The surface covered by the binder was a patch of strands and loops, with hydrophobic side chains set among lysines, on a DUF2147 domain-containing protein from Flavobacterium. All structures and binding changes described here were computed, not measured in the lab.

Target sequence: MKTFYLAVFIIATFFVPKQTQNSRDAVLGKWTNEDKTRVVEFVNTGISYNAIIRKAPDESIVGKNQITDIIYSNGIYNGKVNFPKKGKSYPCRLRIKNDGSIELTVKIGFINKSQIWTRIK

Starting binder, an 88-residue miniprotein: DSEEKLEKLLEEFKESLEDIFYVFNGDSEVKVKIFKSGKNTIYITLSNAKNFDEDDIEELLEQFLQVLKENGFDFSFDVEFDYDFDFQ

Structure prediction before any mutation:
């Protein structure tokens, strides 16, 4: 006699907050850092995404890729953050938080550093 | 040889800090200087840093302290922030 247990289980599943399905395309568009000195735009490249620098204090890097090879898997975007002038890249991950912001985490040398990016129009 | 390994780790950390300011804060003007002071102390100066959170820097330093310990170096840090202030 598991019918009432199944009904309770279904009711509990029904009361789970409706998860806004974060499609992998939820990252698309423009995002800025906290002090709004940097803007990047995520674009679809087919099997991955790139983030293109649209605004930076150093205008000579505008138009270059800040992040490349971004692959979505299991709620996490993984990619490479580029330093265009240094020719270096570091692994990174991005997560869209419940408030709609992006948490970017980069491993630079020995250090993991996180930053919050917010969407702009 | 141990001293050479330490200097390489310190240089890599200096670059990491400068890269963090550049990547996350858009601040290409920050200068990091690291030198050994005494037997067990590393002195770190951050100058021209803008829009940084001191708690963030302390967290980064704790991460590096752990890396030093894992590589056989048991140091403490003395850290000085050198702000480039104009009257505003």
């Amino acid at each position: 006699m598991k019918t009432f247990y199944l009904a309770v289980f279904i009711i509990a599943t029904f009361f789970v907050p409706k998860q806004t399905q974060n499609s992998r395309d939820a990252v698309l568009g423009k995002w800025t850092n906290e002090d709004k000195t940097r803007v990047v735009e995520f674009v679809n490249t087919g099997i991955s995404y790139n983030a293109i620098i649209r605004k930076a204090p150093d205008e000579s890097i505008v138009g270059k890729n800040q992040i490349t090879d971004i692959i979505y898997s299991n709620g996490i975007y993984n990619g490479k953050v580029n330093f265009p002038k240094k020719g270096k890249s570091y692994p990174c991950r991005l997560r869209i938080k419940n408030d709609g912001s992006i948490e970017l985490t980069v491993k630079i040398g020995f250090i993991n550093k996180s930053q919050i990016w917010t969407r702009i129009k | 040889d141990s001293e050479e390994k330490l200097e390489k780790l310190l240089e890599e950390f200096k670059e990491s800090l400068e890269d963090i300011f550049y990547v996350f804060n858009g601040d290409s003007e920050v200068k990091v200087k690291i030198f050994k002071s005494g037997k067990n102390t590393i002195y770190i100066t951050l100058s021209n840093a803008k829009n940084f959170d001191e708690d963030d820097i302390e967290e980064l330093l704790e991460q590096f302290l752990q890396v030093l310990k894992e590589n056989g170096f048991d140091f403490s840090f003395d850290v000085e922030f050198d702000y480039d202030f104009d009257f505003q």

The binder's first helix lay along the target's F83, V106 and I108, and both helices met the target's F110, I111 and K113. Each mutant was made from the best design so far, the current lead, and compared with it.

## F24→D

The binder's F24, in the first helix, rested against the target's V106, K113 and Q115, and its backbone hydrogen-bonded to Q115. With F24→D, predicted binding was weaker than the current lead's. The mutant could not be placed reliably and was dropped. A carboxylate beside the hydrophobic V106 may have been costly to strip of water.

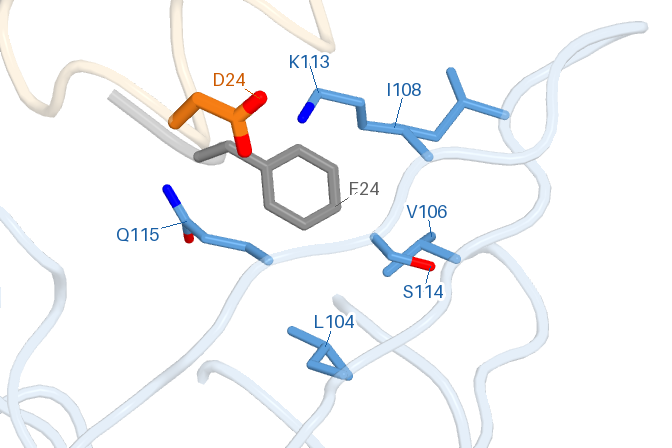
F24→D laid onto the earlier design's pose near target V106, K113 and Q115, with the old side chain gray, the new one orange and target residues blue. In every panel, a dashed line is a polar contact in that particular model; the description keeps to bonds found in a majority of the models.

## G26→I and Q63→Y

The binder's loop residue G26 grazed the target's R38, while Q63, in the second helix, touched target I111 and hydrogen-bonded to the backbone of N112. This mutant was expected to bind less avidly and was set aside. Its position was uncertain; losing the glutamine's hydrogen bond may have mattered, but neither swap was tested alone.

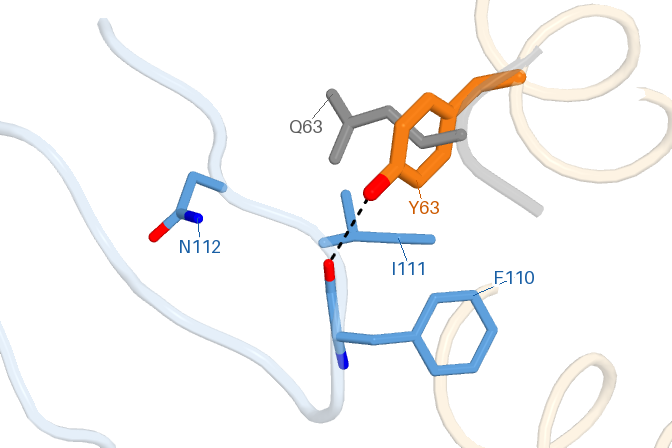
Q63→Y beside target F110, I111 and N112.

## G26→D

The same glycine, at the fringe of the target's R38, became aspartate. The modelled association was stronger, and the mutant became the current lead. D26 formed a salt bridge with R38 and leaned on target P57. The acid probably helped by pairing with a positive charge that glycine had left unused.

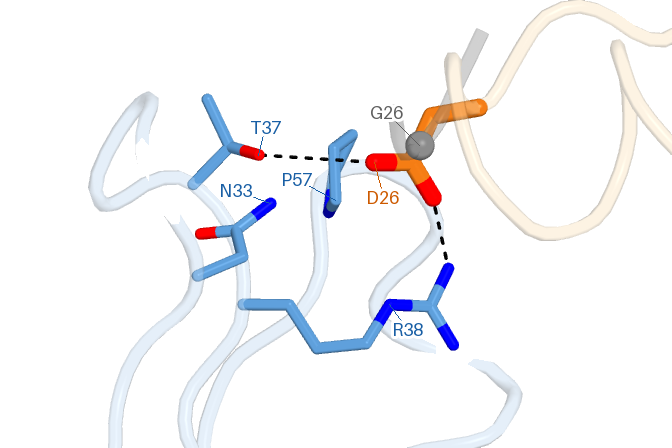
G26→D near target T37, R38 and P57.

## L9→A and D19→G

In the binder's first helix, L9 contacted the target's F110, while D19 touched target F83, formed salt bridges with K86 and K88, and hydrogen-bonded to Y90. Predicted affinity fell sharply, and the pair was discarded. No dependable binding geometry emerged. Both swaps removed contacting atoms, and glycine can loosen a helix, so either could have been responsible.

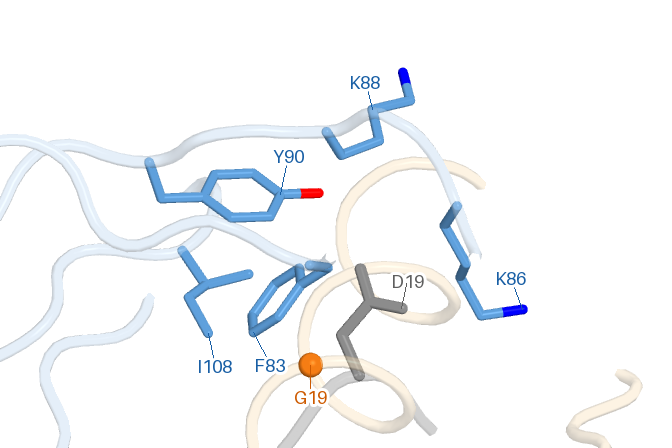
D19→G near target F83, K86, K88 and Y90.

## V67→G

The binder's V67, in the second helix, sat against the target's F110. The mutant showed essentially unchanged predicted binding and was not retained. Glycine hardly reached F110, and the binder's E12, S16 and Y22 also lost contacts. The valine seemed dispensable, though the contacts did not explain why those losses cost so little.

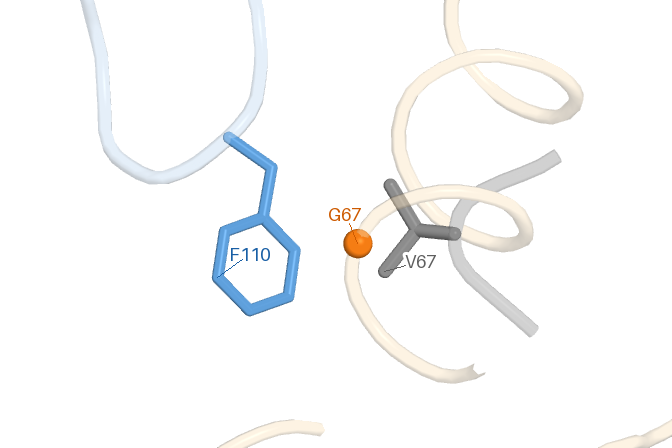
V67→G beside target F110.

## L10→M

The binder's L10, in the first helix, had no consistent contact with the target. Calculations suggested better binding, and M10 was carried forward. Methionine made no lasting contact either, so the interface offered no explanation.

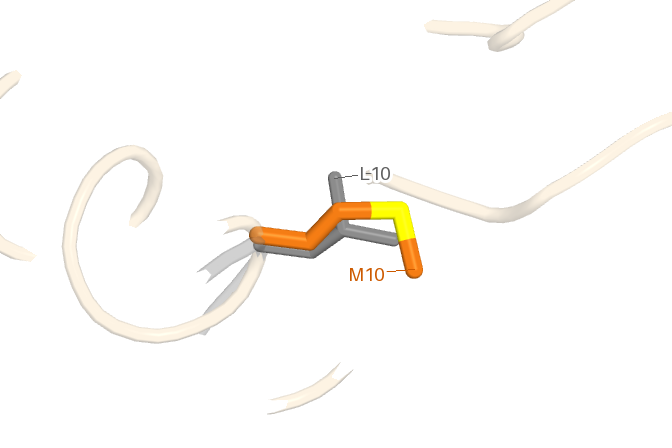
L10→M, with no target residue close enough to be drawn.

## Y22→W and Q63→I

The binder's Y22, in the first helix, lay on the target's F83 and K86; Q63 still touched target I111 and bonded to the N112 backbone. Predicted binding was weaker, so the current lead stood.

W22 contacted target I61, F83 and P84, while I63 only brushed I111. The binder's V23 and L60 gained packing, but S16 lost its hydrogen bond to target I108 and D56 its salt bridge to target K113. Together with the bond to N112, these polar losses may have outweighed the added hydrophobic contact.

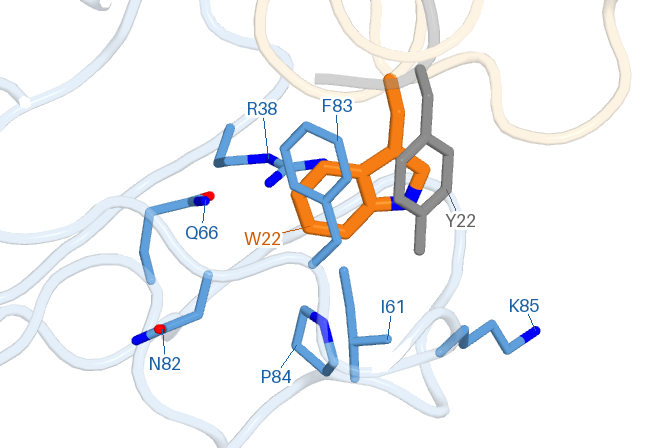
Y22→W near target I61, F83 and P84.

## D19→M and V23→F

The binder's D19 was held by the target's K86, K88 and Y90 and touched F83, as did V23 one helical turn along. This mutant was expected to bind more avidly and became the current lead.

M19 gave up the salt bridges and hydrogen bond but lay against target F83, K86, K88, Y90 and I108. F23 reached across target Q66, V81, F83, L104 and V106. Covering this largely hydrophobic patch probably repaid the lost charge pairs, since exposed salt bridges compete with water. Each swap's share remained unknown.

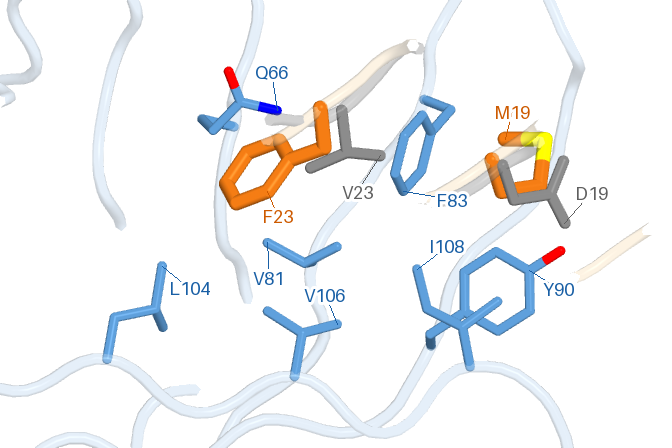
D19→M and V23→F among target V81, F83, Y90, L104, V106 and I108.

## A49→V and V67→K

The binder's A49 sat in a loop without regular target contact, and V67 adjoined the target's F110. The computed association was stronger, and both swaps were kept. V49 remained out of contact, while K67 still packed against F110. Lysine's hydrocarbon stem can lie along an aromatic ring, but the contacts revealed no clear source for the gain.

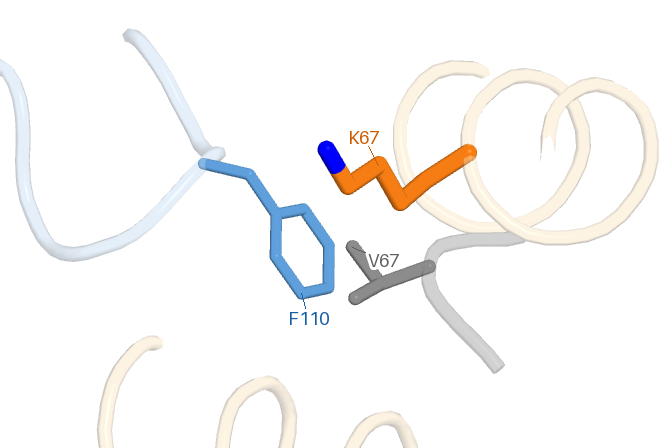
V67→K beside target F110.

## F24→T

The binder's F24, now next to F23, still covered the target's V106, K113 and Q115. Predicted affinity was roughly maintained, and the current lead stayed. T24 only skimmed Q115. The binder's F23 gained contact with target R38 and Q115, including a backbone hydrogen bond to R38, but left Q66, V81 and V106. These changes may have cancelled out.

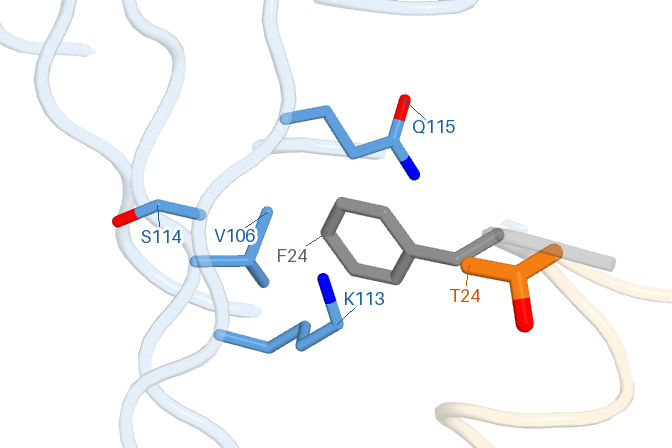
F24→T near target V106, K113 and Q115.

## Y83→F

The binder's Y83, a loop residue, made no persistent target contact. The mutant showed about the same predicted binding and was not adopted. Phenylalanine also stayed off the interface, so the missing hydroxyl presumably mattered little.

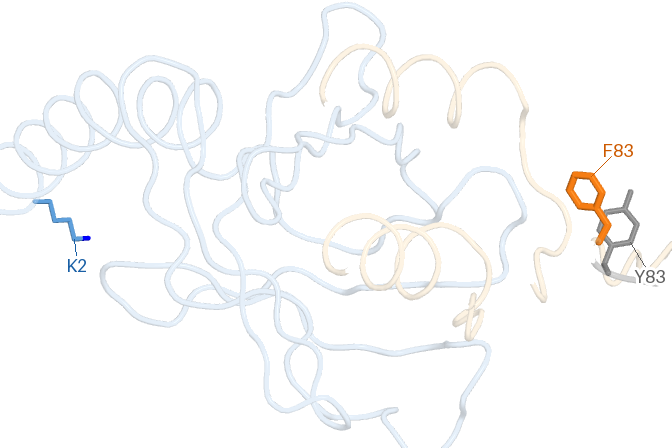
The binder's Y83→F, with target K2 drawn.

## F24→Q

The binder's F24, on the target's V106, K113 and Q115, was swapped for a longer neutral, polar residue. Calculations pointed to better binding, making this the current lead.

Q24 itself scarcely met target K113. As with threonine, the binder's F23 gained target R38 and Q115 and lost V106, but this time it kept Q66 and V81. The binder's D26 lost contact with target T37 and no longer sat close to the like-charged D35. The benefit therefore seemed indirect. Aspartate's earlier result could reflect its charge or the absence of F23 at that stage.

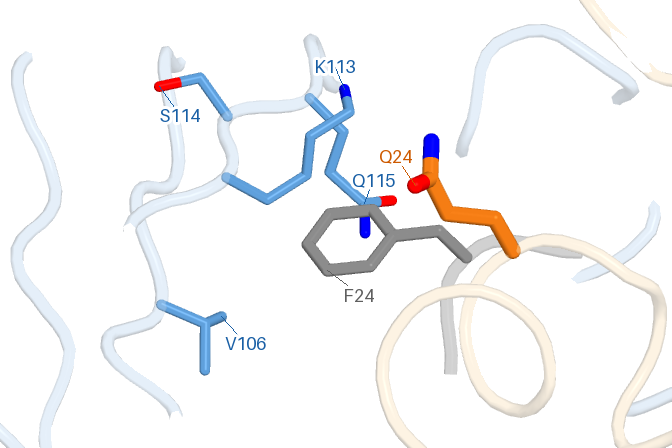
F24→Q near target V106, K113 and Q115.

## S16→Q

The binder's S16, in the first helix, touched the target's I108 and I111 and hydrogen-bonded to the I108 backbone. Predicted binding was weaker than the current lead's, and serine stayed.

Q16 spread over target I108, G109, F110 and I111, bonding to the F110 backbone instead. The binder's I20 and D26 gained contacts, but E12 lost target F110 and F23 its packing on target R38. The longer side chain may have crowded a loop that serine fitted closely.

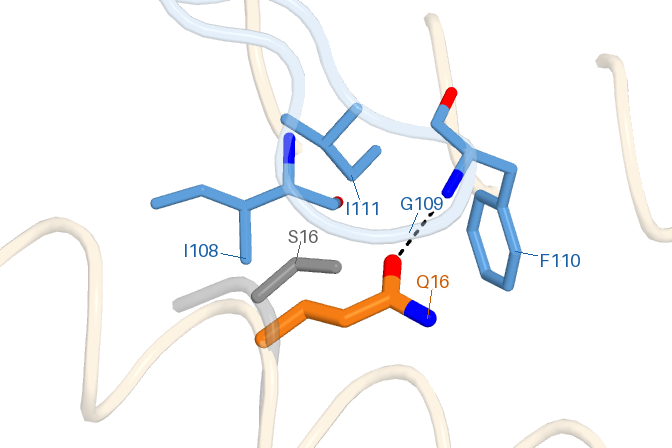
S16→Q against target I108, G109, F110 and I111.

## T45→I and D53→S

Neither the binder's T45, in its second strand, nor D53, in a loop, engaged the target consistently. The mutant was expected to bind about as avidly as the current lead and was left behind. Both new residues stayed out of contact, which fitted the neutral result.

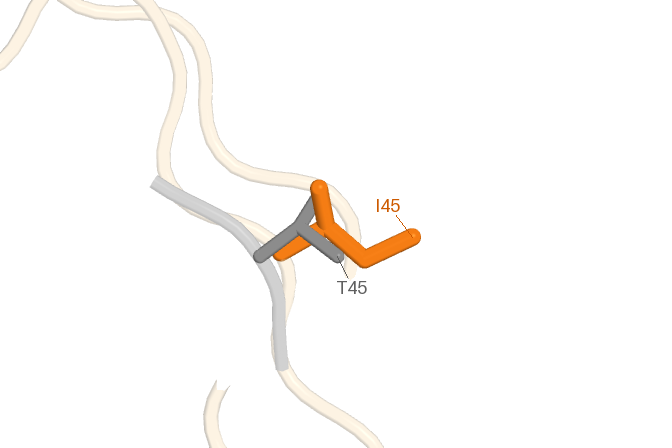
T45→I, with no target residue near enough to be drawn.

## S28→D

The binder's loop residue S28 had no stable target contact. The modelled association was about as strong as before, and the swap was not kept. Unlike the aspartate introduced at position 26, D28 found no steady partner, suggesting that negative charge helped only where it could pair.

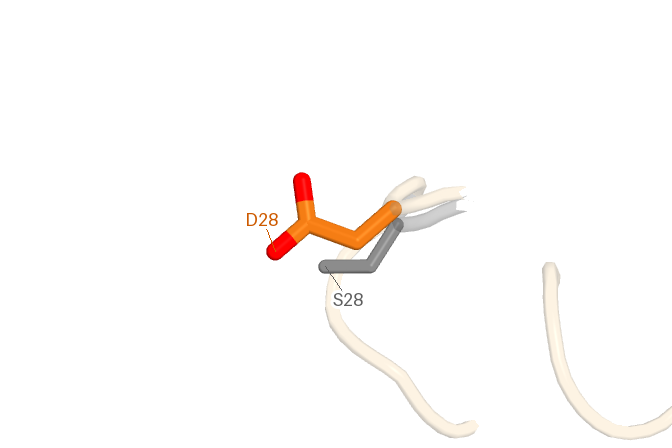
S28→D, with no target residue within drawing range.

## I20→T and L60→F

The binder's I20, in the first helix, packed against the target's I111 and K113, and L60, in the second, also met K113. Predicted affinity dropped steeply, and the current lead was retained. The mutant could not be positioned with confidence. Threonine may have weakened a hydrophobic contact, or phenylalanine crowded it; the pair could not distinguish these causes.

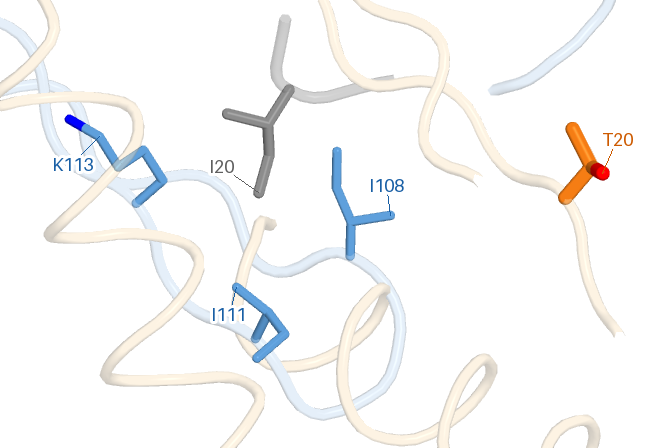
I20→T laid onto the earlier design's pose near target I108, I111 and K113.

## What the target favored

The best design carried L10→M, D19→M, V23→F, F24→Q, G26→D, A49→V and V67→K. It was predicted to bind far better than the starting binder, with a confidently modelled interface.

Final sequence: DSEEKLEKLMEEFKESLEMIFYFQNDDSEVKVKIFKSGKNTIYITLSNVKNFDEDDIEELLEQFLQKLKENGFDFSFDVEFDYDFDFQ

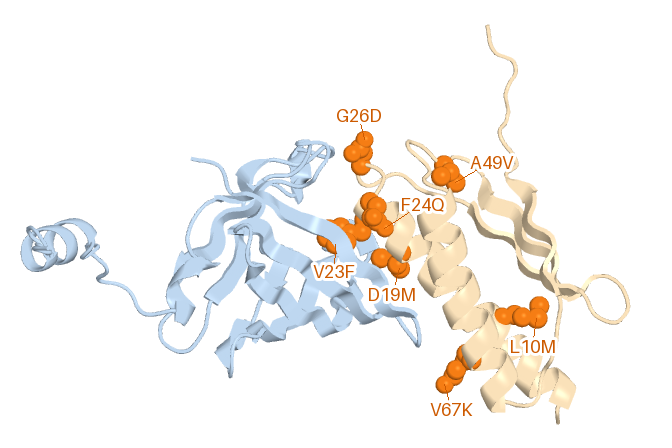
The whole final complex, with the target pale blue, the binder pale orange and side chains that differ from the start as orange spheres.

The predictions favored hydrophobic coverage with a polar rim. Methionine at binder position 19 and phenylalanine at 23, tested together, covered the target's patch around F83, and beside them neutral glutamine was preferred at 24. The binder's F13, I20, L60, F64 and K67 enclosed the target's F110, I111 and K113, while small S16 and polar Q63 hydrogen-bonded to the target backbone.

Acids suited the rim. The binder's D26 finally hydrogen-bonded to target T37, while D27, E29 and D56 paired with target R38, K86 and K113, respectively.

The predictions argued against glutamine at binder position 16 and, at least before F23 was present, aspartate at 24. On the evidence of paired swaps only, they also discouraged replacing Q63, trimming positions 9 and 19, and disturbing I20 and L60.